Mutants of a minibinder against a Rhodococcus ester cyclase

The target is an ester cyclase from Rhodococcus, and the sequence used may be a single domain of it. The site consists mostly of beta strands, with adjoining loops and helical segments.

Target sequence: MAAGLAGLFAAFPDAQWSLDDTLIDGNRAAVTYALSGHLNGRLGPYEPKGQSVHLAGVQMLEVKGNRIITSTDYWDGGALHRQLSTS

Starting sequence of the 90-residue minibinder: SIIKMTTNYEFDMTLDDDNSPAGTRAKTAAAIIIKNGARGVMIVAKEEGRSYEEVAKEIAKELVPYIPGMTEERLYELLLMVIKKIEEAR

A model of the two together, with the target as the first chain:
């Protein structure tokens, strides 16, 4: 996977996130979302052929005091592989 | 298999010093708004061919009412800082 969100926009220039659910427990949160777009830039072993993607994911956030500390995204690599391998 | 990607941030949201459970929850809600607002700025700017600065000003104005204690100017700065960090994570 290309590093960070900058690499994601290079691979999926029309990337869109739709936020679904938000759970907050103290200083931590989970946010579910769906990413959609078309592969039009090279992404690792996948050549850009305009493949459509629709990927569910979860973002975990942590704060400490007034500071944002971490953000971790979890998503299904197998789903990405299947979607990018279908031309 | 599940893919995990972690980005470390150290941004001061410049909110109050209420670190009770309720205050902590409010700060966590603020972080959600800031992080996802920054992603929204990037998406809108790309879609409309506009600068991050121009779009962040609009988005900060729209989002600031949802973050008690936040100022529009500080939220604008935070949105741009998060965007910069996102682009540095390569």
């Amino acid at each position: 996977m290309a590093a960070g969100l900058a690499g994601l926009f290079a691979a999926f220039p029309d990337a869109q996130w739709s936020l679904d659910d938000t759970l907050i427990d103290g200083n931590r949160a989970a946010v579910t979302y769906a990413l959609s777009g078309h592969l039009n830039g090279r992404l690792g072993p996948y050549e850009p052929k305009g493949q459509s993607v629709h990927l569910a994911g979860v973002q975990m956030l942590e704060v400490k005091g007034n500071r944002i500390i971490t953000s971790t995204d979890y998503w299904d690599g197998g789903a990405l592989h299947r979607q990018l391998s279908t031309s | 298999s599940i893919i995990k990607m972690t980005t470390n941030y150290e941004f001061d949201m410049t909110l109050d010093d209420d670190n009770s459970p309720a205050g902590t929850r409010a700060k966590t809600a603020a972080a959600i708004i800031i992080k996802n607002g920054a992603r929204g700025v990037m998406i809108v700017a790309k879609e409309e061919g506009r600068s991050y600065e121009e779009v962040a000003k609009e988005i900060a104005k729209e989002l600031v009412p949802y973050i008690p204690g936040m100022t529009e100017e500080r939220l604008y700065e935070l949105l741009l800082m998060v965007i910069k960090k996102i682009e540095e994570a390569r």

All structures and changes in binding described here are computational predictions, not laboratory measurements. Mutations are always in the binder. Each mutant is made from and compared with the template, the best design so far, which changes only where stated.

1. N36Y replaces an asparagine in the binder's first helix that lies against target Leu19 and hydrogen bonds to target Gln59. The mutant ranks lower. It cannot be placed reliably on the target, so its contacts are unknown, but a tyrosine ring may be too large for a spot where a small amide makes a polar contact.

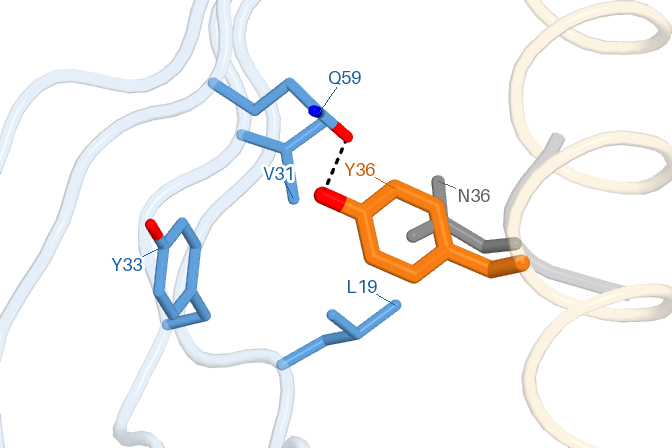
N36Y with target Leu19, Val31, Tyr33 and Gln59, showing the old side chain in gray, the new one in orange and target residues in blue. Throughout, dashed lines are the polar contacts of just the one model drawn; the text goes by what most predictions agree on, which may be fewer bonds.

2. M13V alters a binder loop residue that makes a backbone hydrogen bond with target Asn66 and rests on both Asn66 and Ile68. Predicted affinity decreases, and the modelled complex is too uncertain to interpret. Valine is shorter and branches next to the backbone, which may cost it reach or disturb the loop's shape.

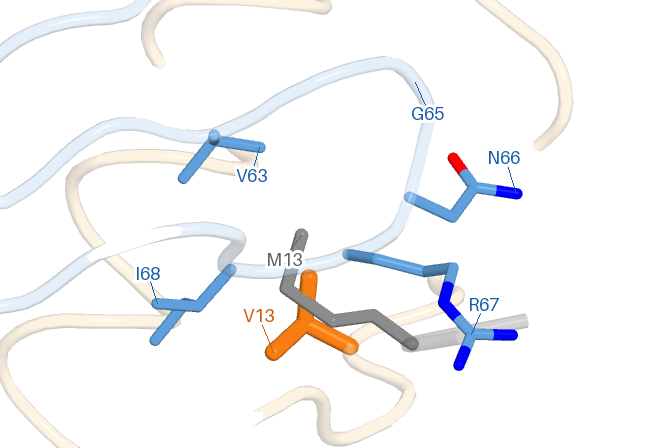
M13V with target Val63, Asn66, Arg67 and Ile68.

3. E47R reverses the charge of a first-helix glutamate that hydrogen bonds to target Gln16. Predicted binding is stronger, and this mutant becomes the template. The arginine has no consistent partner in this model, so contacts do not explain the gain. A positive charge may be better suited to the region around target Asp14.

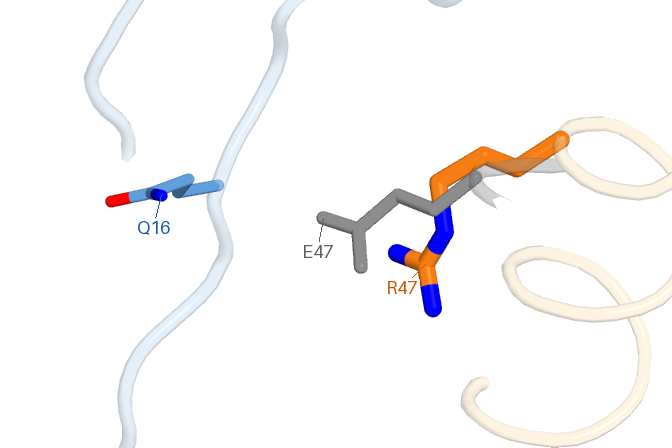
E47R beside target Gln16.

4. R39K exchanges one basic residue for another in the first helix, where the arginine leans on target Trp17 and forms a salt bridge with target Asp73. The mutation is predicted to be harmless, but brings no gain and is not kept. Lysine preserves both interactions, suggesting that a positive charge on a long, flexible chain suffices here.

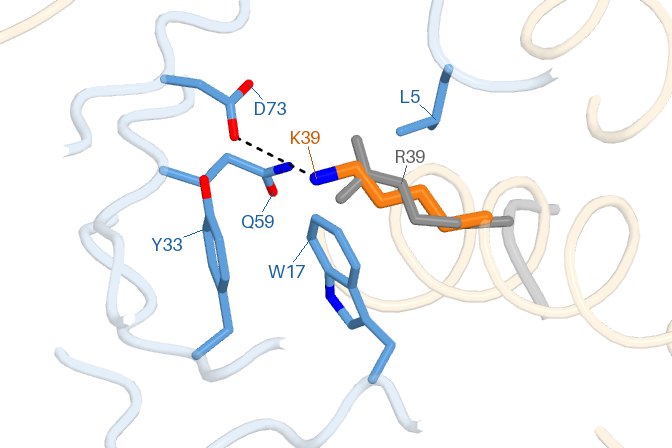
R39K with target Leu5, Trp17, Gln59 and Asp73.

5. S1H and N36L are made together. Binder Ser1 pairs through its backbone with target Gly77, while binder Asn36 contacts target Leu19 and Gln59. Predicted affinity is lower. The histidine keeps the backbone bond, and the leucine still meets Leu19 but cannot hydrogen bond to Gln59. That loss is a plausible cause, although this mutant does not separate the two mutations.

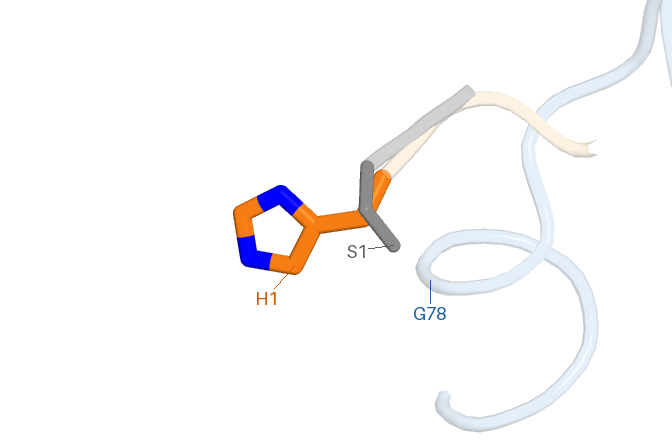
S1H beside target Gly78.

6. D12T changes a residue of the binder's second strand that grazes target Asn66 and Arg67, and A31M enlarges a first-helix alanine set against target Ile68. The double mutant ranks far lower, with no dependable placement on the target. Methionine may crowd the close approach of the helix to Ile68, but removing the aspartate near Arg67 could also contribute.

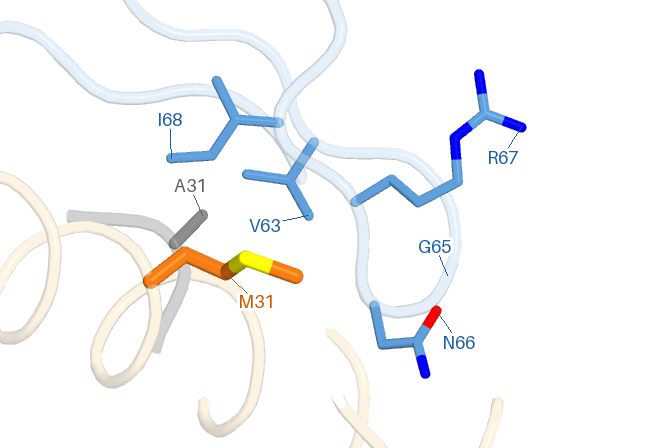
A31M with target Val63, Asn66, Arg67 and Ile68.

7. M13L puts leucine in place of the loop methionine that contacts target Asn66 and Ile68. Predicted affinity is essentially unchanged, and the template keeps methionine. Leucine retains the backbone bond and packing with Asn66 but loses Ile68, as does the backbone of binder Glu10. Leucine may be tolerated where valine is not because it is longer and branches farther from the backbone.

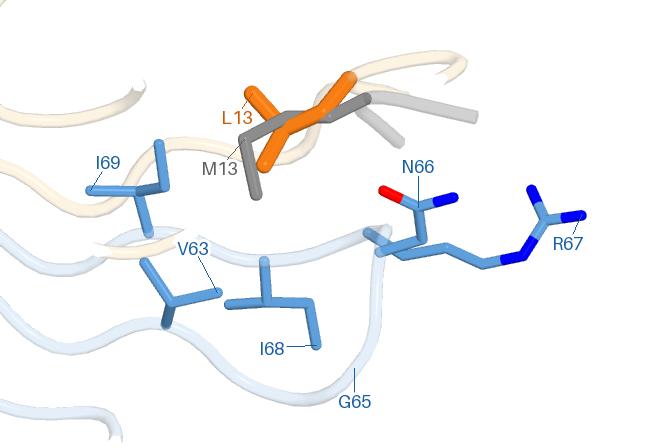
M13L with target Asn66, Arg67, Ile68 and Ile69.

8. T28D introduces a charge at a first-helix threonine that nestles among target Ile24, Asn27, Arg28 and Ala29 and hydrogen bonds to the backbone of target Gly26. Predicted binding is much weaker. No trustworthy complex emerges. An aspartate would probably be costly to bury here, and it cannot donate a hydrogen bond as the threonine hydroxyl can.

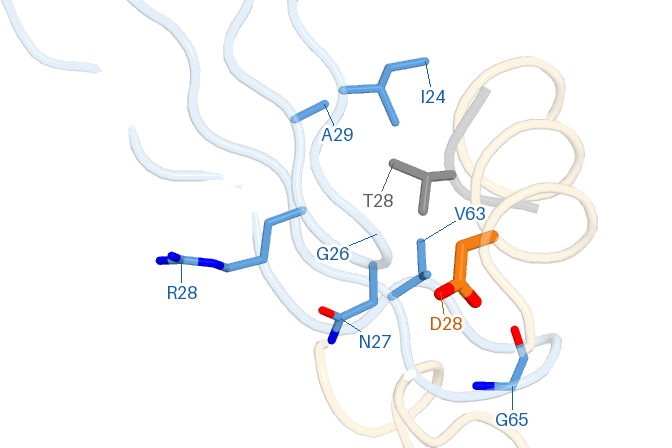
T28D, superimposed on the template's pose, with target Ile24, Gly26, Asn27, Arg28 and Ala29.

9. F11I replaces a second-strand phenylalanine whose backbone hydrogen bonds to that of target Ile68. The mutation is predicted to be helpful and joins E47R in the template. The backbone bond persists, binder Tyr9 gains packing against target Ile69, and binder Lys35 loses its hydrogen bond to target Ser71. The benefit may be indirect, since isoleucine favors strand geometry and could steady this segment.

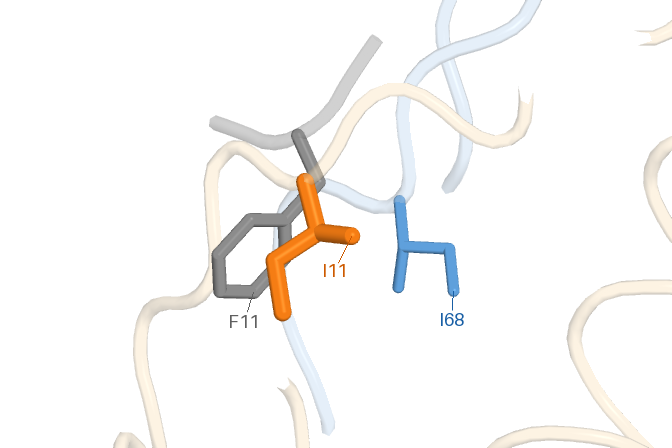
F11I beside target Ile68.

10. D16A trims a binder loop aspartate linked to target Asn66 by a hydrogen bond involving the backbone. This mutant ranks below the template. Alanine only skims Asn66, and binder Tyr9, Met42 and Ile86 lose their packing against target Ile69, Phe9 and Leu5, respectively. The aspartate may hold the loop in a shape that helps seat the whole binder.

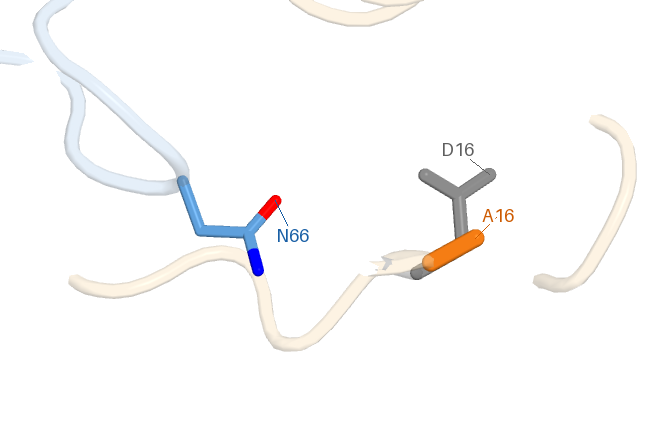
D16A beside target Asn66.

11. K27T shortens a first-helix lysine that lies along target Gly65 and Asn66. Predicted affinity decreases sharply. Threonine scarcely reaches either residue, and although binder Lys35 regains its bond to target Ser71, binder Glu10, Asp12 and Asp16 lose contacts with target Ile68, Arg67 and Asn66, respectively. The long lysine chain probably braces this target turn against the binder's strand and loop.

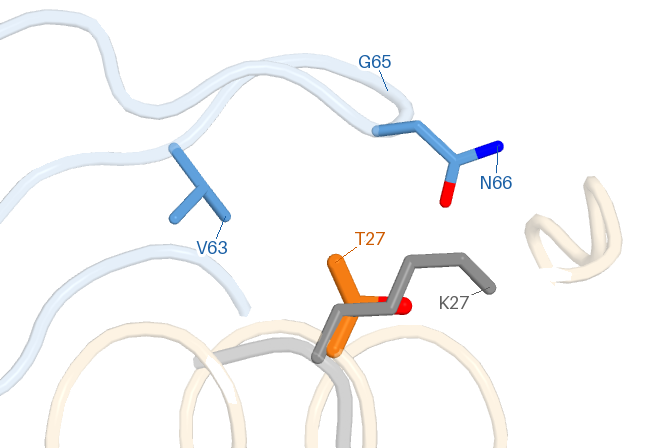
K27T with target Val63, Gly65 and Asn66.

12. N36L is now made alone, at the asparagine that touches target Leu19 and bonds to target Gln59. It is predicted to be harmful. Leucine keeps only the Leu19 contact, while binder Ile32, Ile34 and Met42 come away from target Val31, Ile68 and Phe9, respectively. Together with N36Y, this suggests that the small polar amide positions the helix in a way that added bulk cannot.

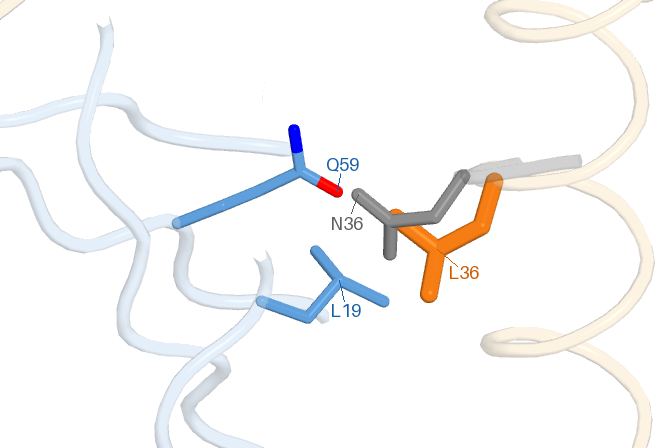
N36L with target Leu19 and Gln59.

13. I86L swaps isomers in the binder's third helix, at a residue touching target Leu5. The mutant ranks about level with the template and is not carried forward. Leucine still meets Leu5, so either hydrophobic shape seems adequate. Elsewhere, binder Tyr9 gains a hydrogen bond to target Ser71, binder Thr6 loses packing with target Thr72, and binder Asn36 loses its bond to target Gln59. That bond alone may therefore not explain the preference for asparagine.

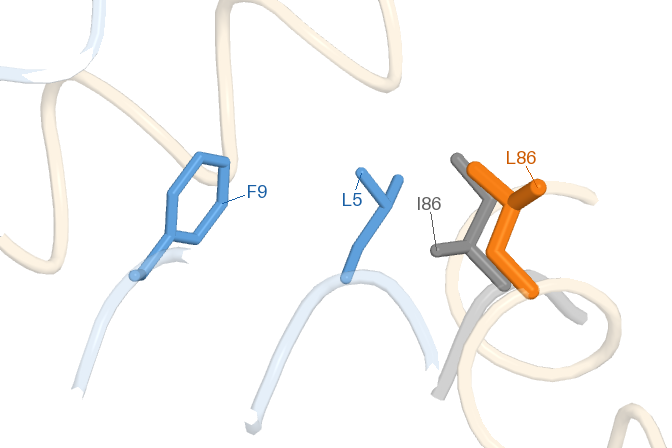
I86L with target Leu5 and Phe9.

14. S1N and T28L change the terminal serine paired with target Gly77 and the threonine that sits against target Ile24 and bonds to target Gly26. Predicted binding is weaker. Asparagine preserves the backbone pairing. Leucine keeps target Asn27, Arg28 and Ala29 and reaches Val63, but gives up Ile24 and Gly26. Neighboring binder Thr24 and Ile32 also lose contacts, though binder Lys35 and Lys46 gain some. The larger side chain may displace the helix, but its effect is not isolated from that of S1N.

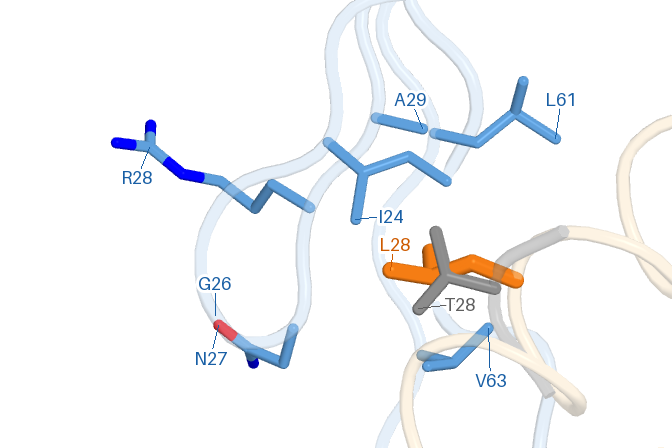
T28L with target Ile24, Gly26, Asn27, Ala29 and Val63.

15. I43V removes one carbon from a first-helix isoleucine resting on target Trp17. Predicted affinity increases greatly, and the mutation enters the template. Valine contacts both Phe9 and Trp17 of the target, and binder Met5 gains packing against target Asp73. In this template, the smaller side chain may let the helix settle better against the two aromatic rings.

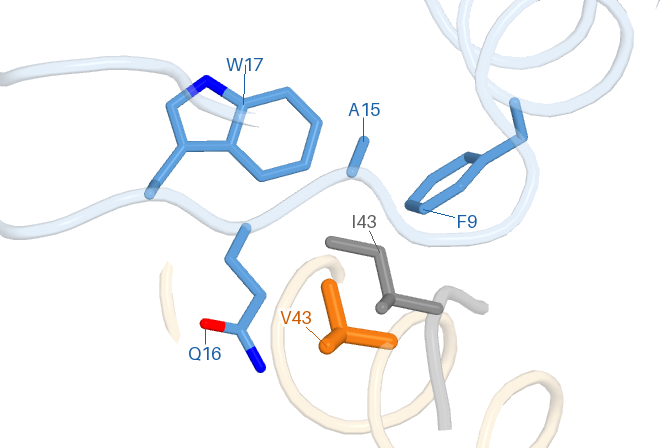
I43V with target Phe9, Ala15, Gln16 and Trp17.

16. A89L enlarges a loop alanine near the binder's C terminus that just brushes target Ala3. Predicted binding is about the same, so alanine stays. Leucine finds no lasting partner, and binder Tyr9 loses packing with target Thr70. The position is probably too peripheral for extra hydrophobic surface to matter.

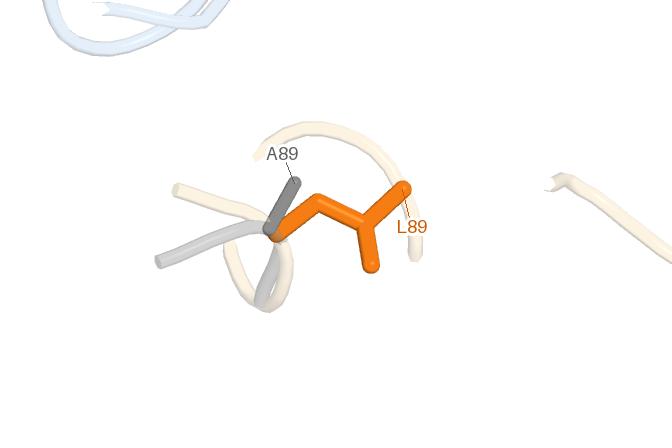
A89L, with no target residue near enough to be drawn.

17. K35D reverses the charge of a first-helix lysine lying against target Leu61 and Ser71. The mutation is predicted to be harmless, though it is not adopted. Aspartate keeps Leu61 and hydrogen bonds to target Gln59. Binder Arg39 gains contacts with target Phe9, Gln59 and Ser71, while binder Ile3 and Lys46 lose packing with target Trp75 and Phe9, respectively. These changes may cancel, and the positive charge appears dispensable.

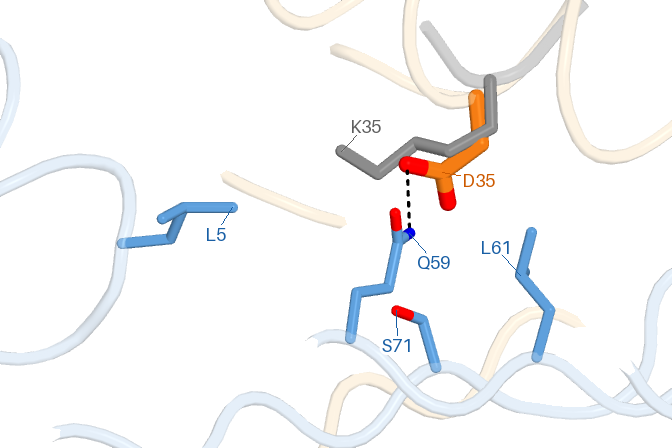
K35D with target Leu5, Gln59, Leu61 and Ser71.

18. A29L adds bulk at a first-helix alanine in marginal contact with target Ile24. Predicted affinity is lower. Leucine does pack against Ile24, but binder Thr28 loses its contact with target Ala29. The new contact may come at the price of lifting the neighboring threonine from its seat.

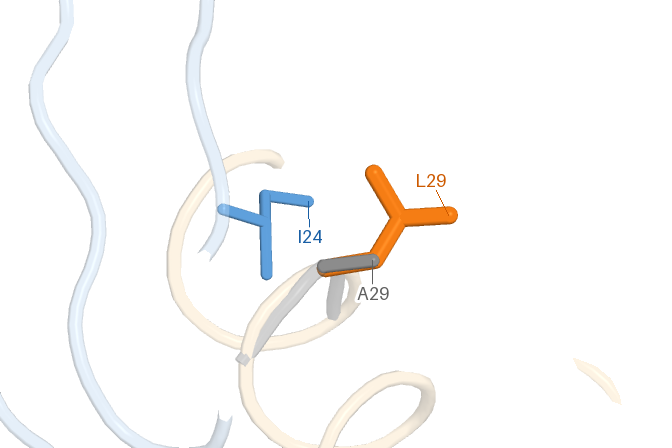
A29L beside target Ile24.

19. K35V and V43I are combined in the first helix, replacing the lysine on target Leu61 and Ser71 and restoring isoleucine where valine meets target Phe9 and Trp17. The mutant ranks higher and becomes the template. Binder Val35 lies against target Leu61 and Ile68, and binder Ile43 against target Phe9, Ala15 and Trp17. Binder Tyr9 and Arg39 gain contacts, while binder Met5 and Lys46 lose some. Only K35V separates this design from the lower-ranking mutant 9, so it is predicted to be helpful alongside Ile43, probably because valine suits the hydrophobic patch. Whether V43I itself helps here is unknown.

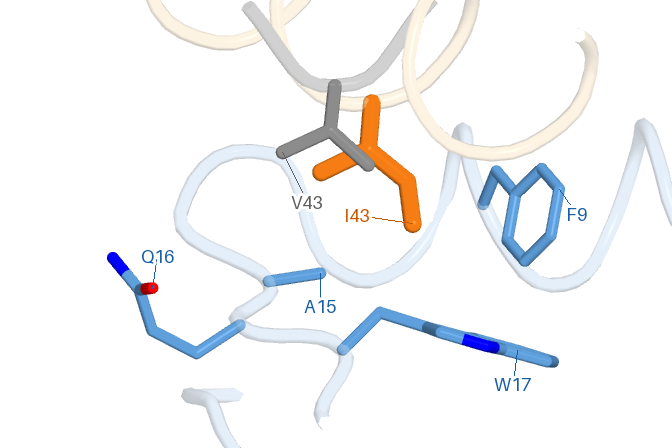
V43I with target Phe9, Ala15, Gln16 and Trp17.

Mutant 19 is the best design overall. It carries F11I, K35V and E47R, ranks far higher than the starting design, and has a confidently predicted interface.

Final sequence: SIIKMTTNYEIDMTLDDDNSPAGTRAKTAAAIIIVNGARGVMIVAKREGRSYEEVAKEIAKELVPYIPGMTEERLYELLLMVIKKIEEAR

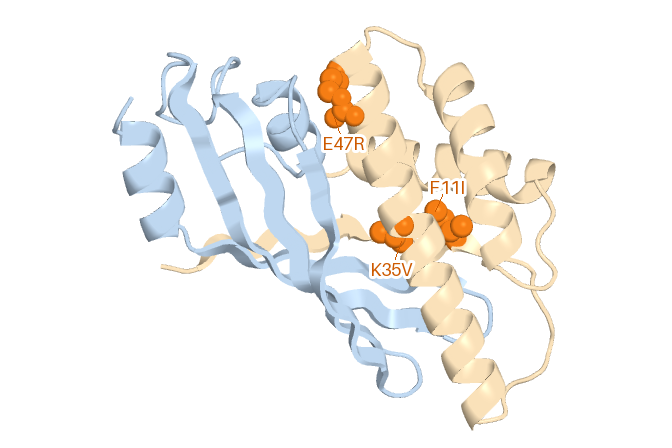
The whole final complex, with the target in pale blue, the binder in pale orange and the side chains that differ from the start as orange spheres.

The predictions favor a binder whose N-terminal strands and loops pair, backbone to backbone, with the target between Asn66 and Gly77, while its first helix covers the adjacent sheet. In the binder's pairing segment they prefer isoleucine to phenylalanine at 11, methionine or leucine to valine at 13, and aspartate to alanine at 16.

Along the binder's helix, they favor a long side chain such as lysine at 27, threonine at 28, alanine at 29 and probably 31, a compact hydrophobic residue at 35 and asparagine at 36. Position 39 accepts arginine or lysine opposite target Asp73. Position 43 suits a branched hydrophobic residue against target Phe9 and Trp17: valine is much preferred alongside binder Lys35, while the best design pairs isoleucine with Val35. Arginine is preferred to glutamate at 47, where in the final model it touches target Asp14 and hydrogen bonds to the backbone of target Ala15. Binder positions 86 and 89 tolerate leucine without benefit.

The predictions disfavor shortening the binder side chains around target Asn66, placing a negative charge at binder position 28, adding bulk where the helix approaches target Ile24, and replacing binder Asn36 with a larger, more hydrophobic residue.